The target is a metal-binding protein from Cyanobacteriota, or possibly one domain of it. Its sequence is: MSENIFFICESCRLNTANSNDEESQLAGTILLNQLKAEHQNWSLKNEFEIQGVGCLCACDQPCVFALAGTNKPTYLFAGLPAEGIATDILTLGEFYRDRANGLVPNYKLSEILQTARIARIPPWPAWMENNDRPH

The site brought together loops, short stretches of strand and helical surface, mixing hydrophobic side chains with polar and charged ones. The binder was a nanobody, numbered here sequentially along its chain, as is the target. It started as: QVQLQESGGGLVQAGGSLRLSCAASGNISALFMMGWYRQAPGKEREFVAAINVFGNTNYADSVKGRFTISRDNAKNTVYLQMNSLKPEDTAVYYCASIAYKYWGQGTQVTVSS

Predicted structure:
């Protein structure tokens, strides 16, 4: 059963001057499809779900994805290329899964992911994963 | 079909400045995230700086505060302003298409003490 999920904004479009071709308009779908393809042969495929979504509210800087997990922070990344990043995203997932608190240090991010706009939303409730904390 | 042409390298005294330029052409995906790597003799190539099409940047710790990456999207040109140069900055500097892992031919920067 999957405890973790990648949300990919599939409607995100990279605006290019004078470009109306479908590939340019579907940058988020390109990323989603590349990630799904690499996920199929990934050793952790059964621990991660991939889901396309309509909006993650960062479409001013496509492409956009989020990583969430049970009792872990949610990461949002924006301003990413549509191609050449699927392996970097899955590697982030490995670090995220390997840490009980889901906190991935910045130096563990690839140069591509570090060059993004990043938000980290704490888990809610923050104490659910630690059963020995005081009341 | 990515083409990257570096320029602006040269010899400079410690404490000086240089500005590197990278004229780039290619499809939008290849030009989306551009940057600079460098390689000193006998060492592995290392990351210097990156910038995406929206202006988000990332710098190696060794150059933070001294180097500034910028881009002109209308000209498809990426710049590296290098200030307060040190002899340790001596290297061949490569313009890169980061996501495609593609590098130009490089330009030599030599910082004399």
């Amino acid at each position: 059963m999957s405890e973790n999920i990648f949300f990919i904004c599939e409607s995100c479009r990279l605006n290019t001057a004078n470009s109306n071709d479908e590939e340019s308009q579907l940058a988020g779908t390109i990323l989603l499809n590349q990630l799904k393809a690499e996920h199929q042969n990934w050793s952790l495929k059964n621990e991660f779900e991939i889901q396309g979504v309509g909006c993650l509210c960062a479409c001013d800087q496509p492409c956009v994805f989020a990583l969430a997990g049970t009792n872990k922070p949610t990461y949002l990344f924006a301003g990413l290329p549509a191609e050449g990043i699927a392996t970097d995203i899955l590697t982030l997932g490995e670090f995220y899964r390997d840490r009980a608190n889901g906190l991935v240090p910045n130096y563990k991010l690839s140069e591509i992911l570090q060059t993004a706009r990043i938000a980290r939303i704490p888990p809610w409730p923050a104490w659910m994963e630690n059963n020995d904390r005081p009341h | 079909q990515v083409q990257l042409q570096e320029s602006g390298g040269g010899l400079v005294q410690a404490g000086g400045s240089l500005r590197l330029s990278c004229a780039a052409s290619g499809n939008i995906s290849a030009l989306f995230m551009m940057g600079w790597y460098r390689q000193a003799p006998g060492k592995e190539r290392e990351f210097v700086a990156a910038i995406n099409v929206f202006g988000n940047t990332n710098y190696a710790d060794s150059v933070k505060g001294r180097f500034t990456i910028s881009r002109d999207n209308a000209k498809n040109t990426v710049y590296l302003q290098m200030n307060s140069l040190k002899p340790e900055d001596t290297a061949v500097y490569y313009c890169a298409s980061i996501a495609y892992k593609y590098w130009g031919q490089g330009t030599q920067v030599t910082v004399s003490s």

All structures and binding outcomes below were computed, and none was measured. Each mutant was compared with the parent, the best design up to that point.

The first mutant combined F54W and N58Q in CDR2. The binder's Phe54 had rested against target Gln61, Pro62 and Gly79, and its Asn58 against Gln114 and Thr115. The pair severely compromised predicted affinity. No reliable pose emerged; perhaps one or both larger side chains no longer fitted.

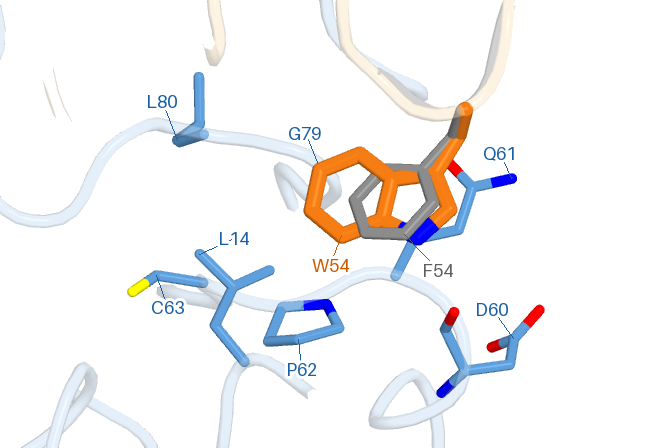
F54W overlaid on the parent's pose near Gln61, Pro62 and Gly79, with the old side chain gray, the new one orange and target residues blue. Here and below, any dashes link polar atoms that lie close in one sampled model; the text follows the consensus of the predictions, so the two can differ.

Next came F32Y in CDR1 and N56Y in CDR2. Phe32 had nestled among target Leu14, Gly79, Leu80 and Pro81, while Asn56 hydrogen-bonded to Gln61. In a word, the prediction was worse. Tyr32 kept its neighbours and bonded to the target's Pro62 backbone, while Tyr56 kept the Gln61 bond and reached Ala116 and Arg117. These added contacts did not explain the decline.

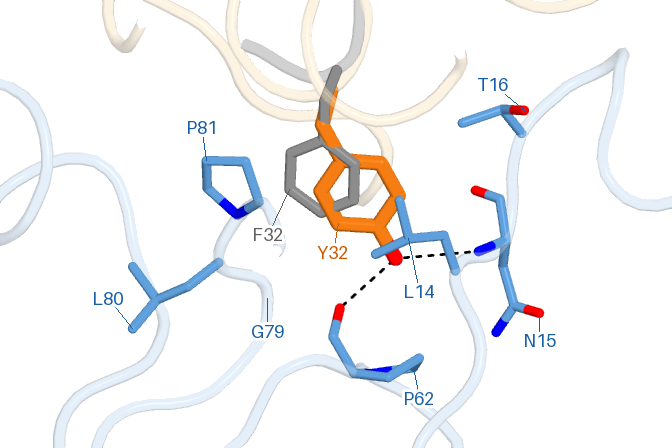
F32Y beside target Leu14, Pro62, Gly79, Leu80 and Pro81.

M33V and F54N shortened CDR1's Met33, which lay on target Ile112 and Thr115, and removed the ring beside Gln61, Pro62 and Gly79. The model suggested that this left affinity far lower than before. The complex could not be placed with confidence, plausibly because hydrophobic surface had been withdrawn from both patches.

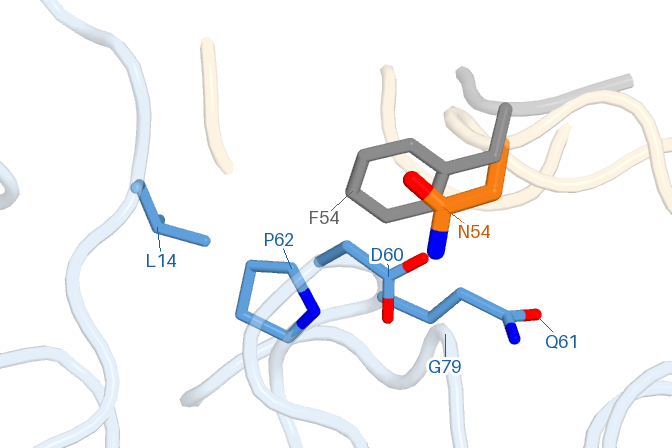
F54N near target Gln61, Pro62 and Gly79.

A50P and Y100M altered CDR2's Ala50, which touched target Thr115, and CDR3's Tyr100, which hydrogen-bonded to Glu83. This variant was predicted to bind worse. Pro50 still met Thr115, but Met100, lacking a hydroxyl, merely leaned on Glu83. The binder's Asn58 also traded its packing for a hydrogen bond to Gln114. Losing the Glu83 bond or constraining the backbone with proline could have been responsible.

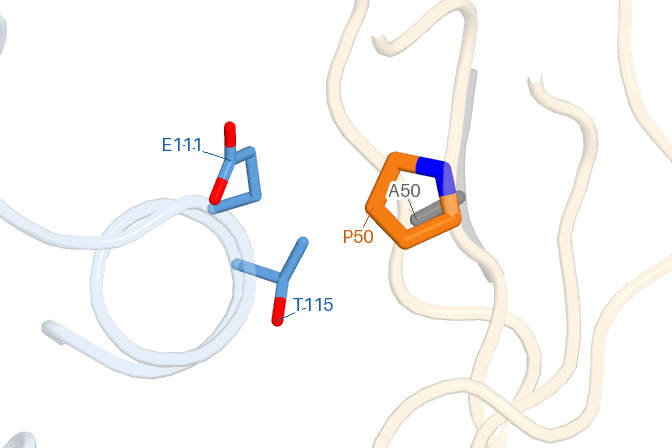
A50P with target Glu111 and Thr115.

S29H and M33I both fell in CDR1, where Ser29 had only grazed target Glu83 and Met33 had covered Ile112 and Thr115. The pair was worth a look because it improved predicted binding. His29 settled against Glu83, Ile33 added Pro81 to the methionine's contacts, and the binder's Asn52 now packed against Thr115. Histidine offers a polar ring to an acidic neighbour, and branched isoleucine may have filled the hydrophobic patch more snugly, though their contributions were not separated. This mutant became the parent.

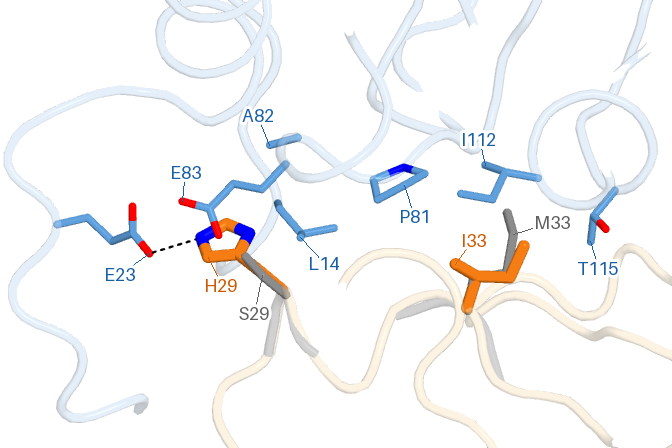
M33I and S29H facing target Pro81, Glu83, Ile112 and Thr115.

F32L and N52V replaced the ring among target Leu14, Gly79, Leu80 and Pro81, along with the CDR2 asparagine that bonded to the Gly79 backbone and touched Thr115. These replacements badly weakened modelled affinity. There was no dependable pose to inspect, but valine's side chain cannot hydrogen-bond, and leucine lacks phenylalanine's broad, flat face.

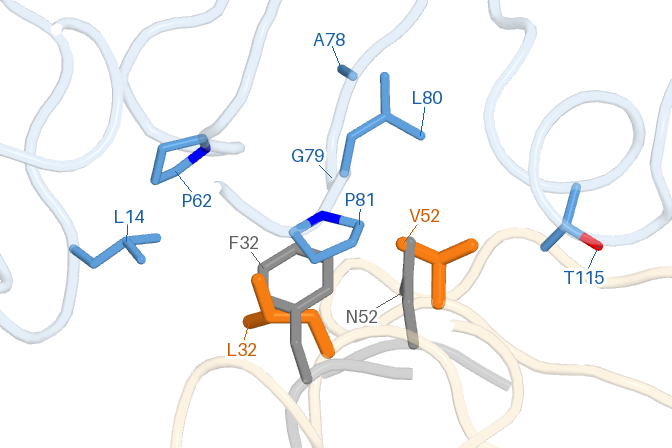
F32L and N52V near target Leu14, Gly79, Pro81 and Thr115.

N52Y and N58H put rings in place of two asparagines, one bonded to target Gly79 and the other lying on Gln114 and Thr115. Summed up briefly, the computed result was much worse. The model found no convincing arrangement, possibly because there was too little room for rings around Thr115.

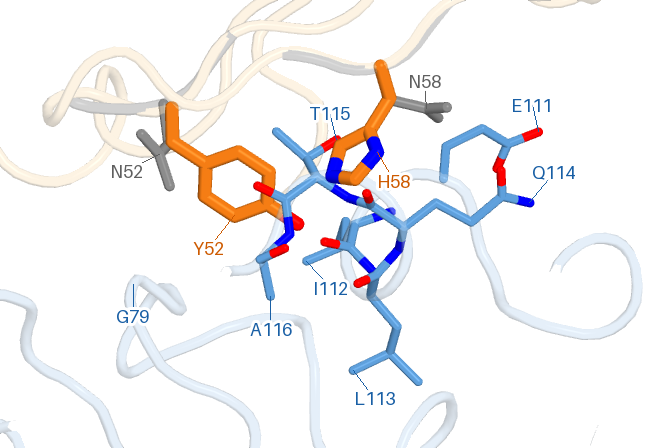
N52Y and N58H laid onto the parent's pose beside target Gly79, Gln114 and Thr115.

I33Y was paired with I51S in CDR2. Ile33 had contacted target Pro81, Ile112 and Thr115, whereas Ile51 only brushed Thr115. According to the model, affinity ended up far below the parent's. Tyr33 hydrogen-bonded to Thr115 and the Glu111 backbone but gave up Pro81, and Ser51 made no lasting contact. The new bonds may have been poor compensation for a snug aliphatic fit, or serine may have unsettled the base of CDR2.

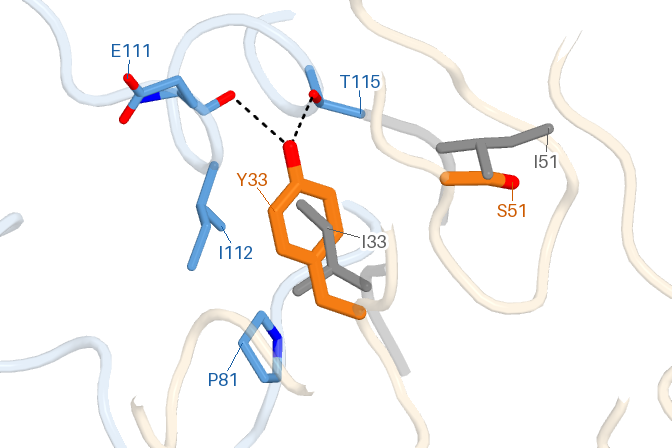
I33Y and I51S with target Pro81, Glu111, Ile112 and Thr115.

H29N and N56H changed the binder's partners for target Glu83 and Gln61, respectively. For this variant, the interface was expected to bind less well. Asn29 only skimmed Leu14, and His56 only skimmed Thr115 and Arg117. The binder's Tyr100 also lost its Glu83 bond, and its Ile28 left Leu14. Asn52 gained a bond to the Thr115 backbone, apparently too little to offset these losses.

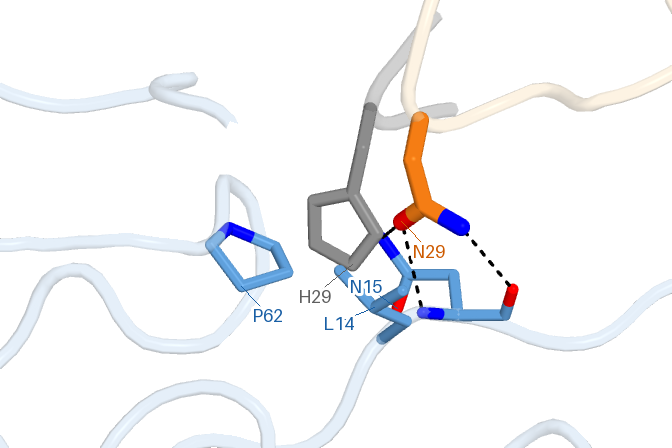
H29N near target Leu14, Asn15 and Pro62, with the parent laid onto the mutant's pose.

I51V and N58D trimmed the isoleucine that brushed target Thr115 and charged the position lying on Gln114 and Thr115. They deserved attention because, despite changing shape so little, they greatly impaired predicted binding. No trustworthy pose resulted. One possibility is that aspartate was repelled by the target's nearby Glu111.

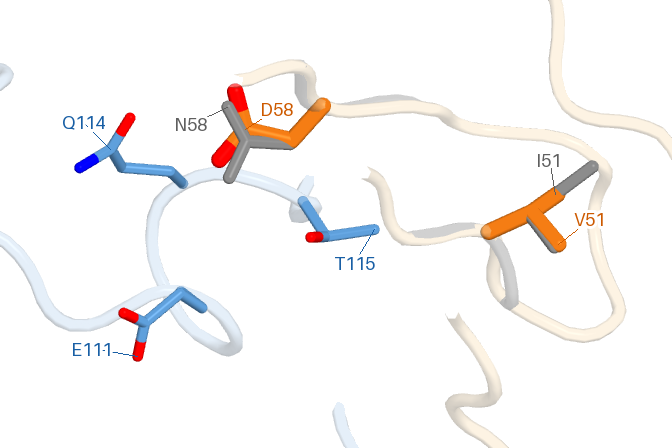
N58D and I51V overlaid on the parent's pose by target Glu111, Gln114 and Thr115.

N52Q lengthened the side chain bonded to target Gly79, and T57Y enlarged a CDR2 residue that hardly reached Gln114 and Thr115. Together they cut predicted affinity sharply. The pose was again uncertain. Glutamine retains the amide, but its extra carbon may have misplaced the bond; the bulky tyrosine could also have interfered.

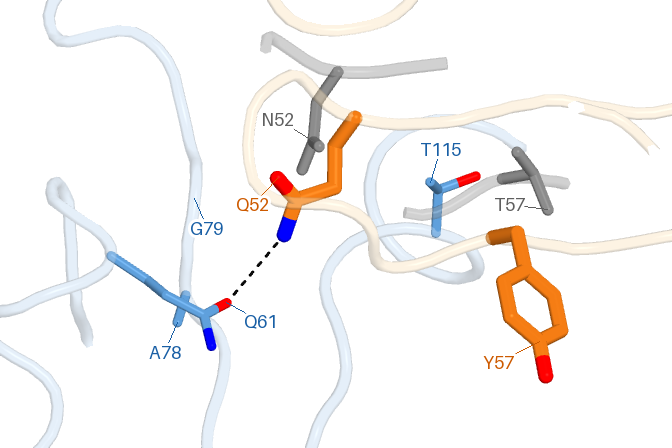
N52Q and T57Y near target Gln61, Gly79 and Thr115.

F32L and I33T altered adjacent residues that together covered target Leu14, Gly79, Leu80, Pro81, Ile112 and Thr115. The short verdict from the prediction was far worse. No pose was well supported. A smaller side chain next to a more polar one probably eroded the hydrophobic centre of the interface.

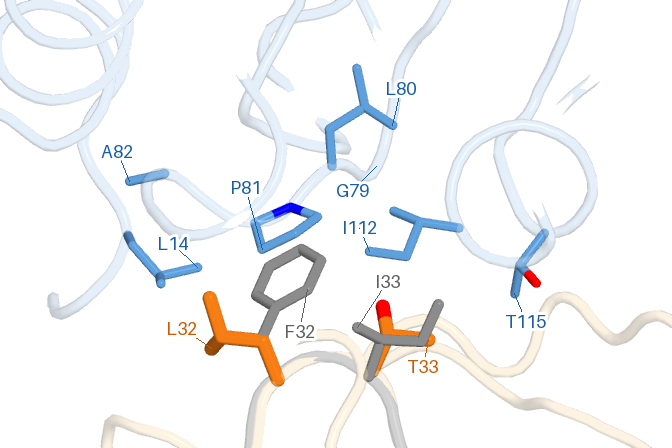
F32L and I33T on the parent's pose, against target Leu14, Pro81, Ile112 and Thr115.

F32I and I51L exchanged the ring over target Leu14, Gly79, Leu80 and Pro81, and the isoleucine at the edge of Thr115. The model put affinity far lower than before. Ile32 held Leu14 and Pro81 but lost Gly79 and Leu80, while Leu51 remained peripheral. Despite new contacts elsewhere, this suggested, as did both Leu32 mutants, that an aliphatic group could not stand in for the ring.

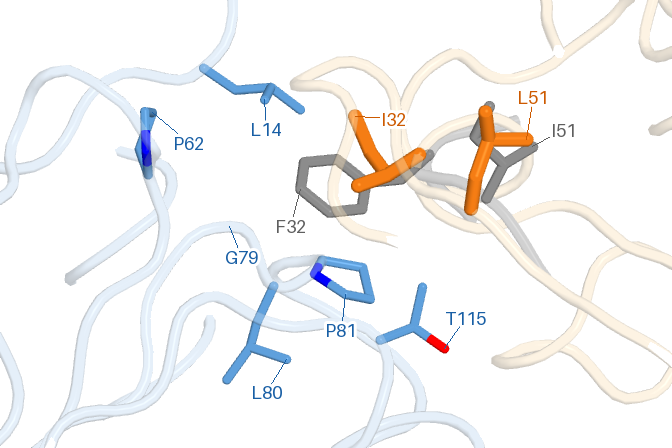
F32I and I51L with target Leu14, Gly79, Leu80, Pro81 and Thr115.

I51S returned with N56T, replacing the light touch on target Thr115 and the hydrogen bond to Gln61. This variant was computed to bind more weakly. Ser51 stayed marginal, and Thr56 lay on Thr115 and Ala116 without the Gln61 bond. That loss may have mattered, although Tyr56 had kept the bond and its mutant also declined.

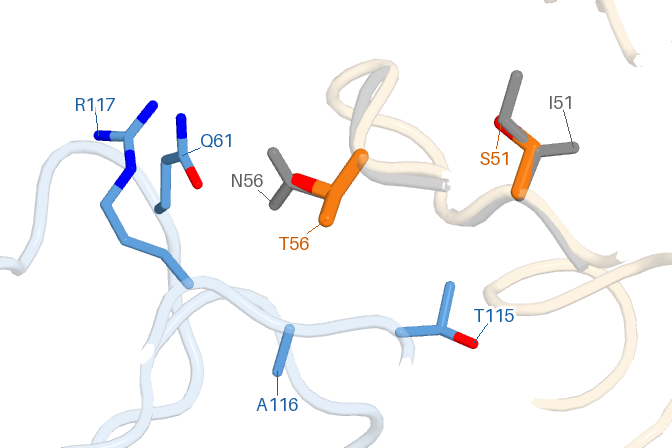
N56T and I51S near target Gln61, Thr115 and Ala116.

F54Y and I98L modified the ring against target Gln61, Pro62 and Gly79, and the CDR3 residue on Ile112. They merited a look because they strengthened predicted binding. Tyr54 preserved the packing and hydrogen-bonded to the Pro62 backbone, while Leu98 touched Glu111 as well as Ile112. The binder's Asn52 lost its packing on Thr115. Tyrosine plausibly kept a fit that tryptophan and asparagine could not, but either replacement might have driven the gain. Both were kept.

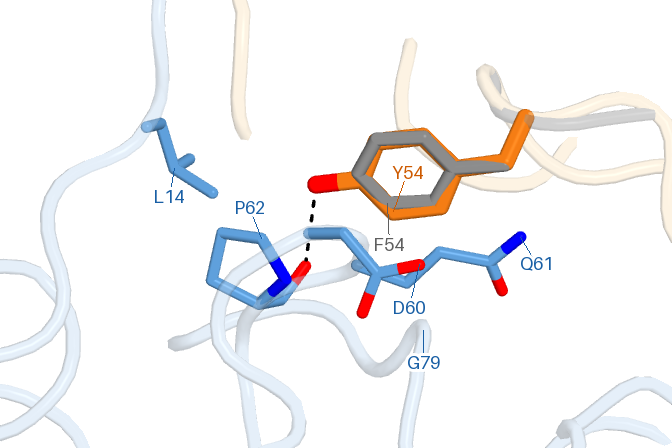
F54Y beside target Gln61, Pro62 and Gly79.

The best design thus carried S29H, M33I, F54Y and I98L. It was predicted to bind far better than the starting nanobody, with a confidently modelled interface. Its sequence is: QVQLQESGGGLVQAGGSLRLSCAASGNIHALFIMGWYRQAPGKEREFVAAINVYGNTNYADSVKGRFTISRDNAKNTVYLQMNSLKPEDTAVYYCASLAYKYWGQGTQVTVSS

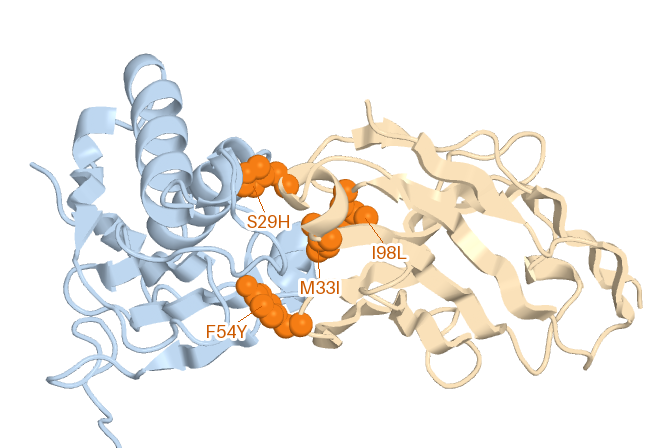
The final complex, with the target pale blue, the binder pale orange and the side chains that differ from the start as orange spheres.

For this target, the predictions favor a hydrophobic centre: binder Phe32 over target Leu14 and Gly79 to Pro81, Ile33 spanning Pro81, Ile112 and Thr115, and Leu98 on Glu111 and Ile112. Around it, they favor Tyr54 reaching the target's Pro62 backbone, and His29 with Tyr100 at Glu83. Compact, neutral asparagines suited binder positions 52, 56 and 58, facing target Gly79, Gln61 and Gln114, respectively.

Because replacements came in pairs, the cautions are tentative. The predictions argue against losing the ring at binder position 32 or 54, enlarging 54 to tryptophan, making 33 smaller or aromatic, and disturbing Ile51 or the three asparagines. Extra hydrogen bonds alone did not ensure better predicted binding; the favored mutants extended the contacts while preserving the central packing.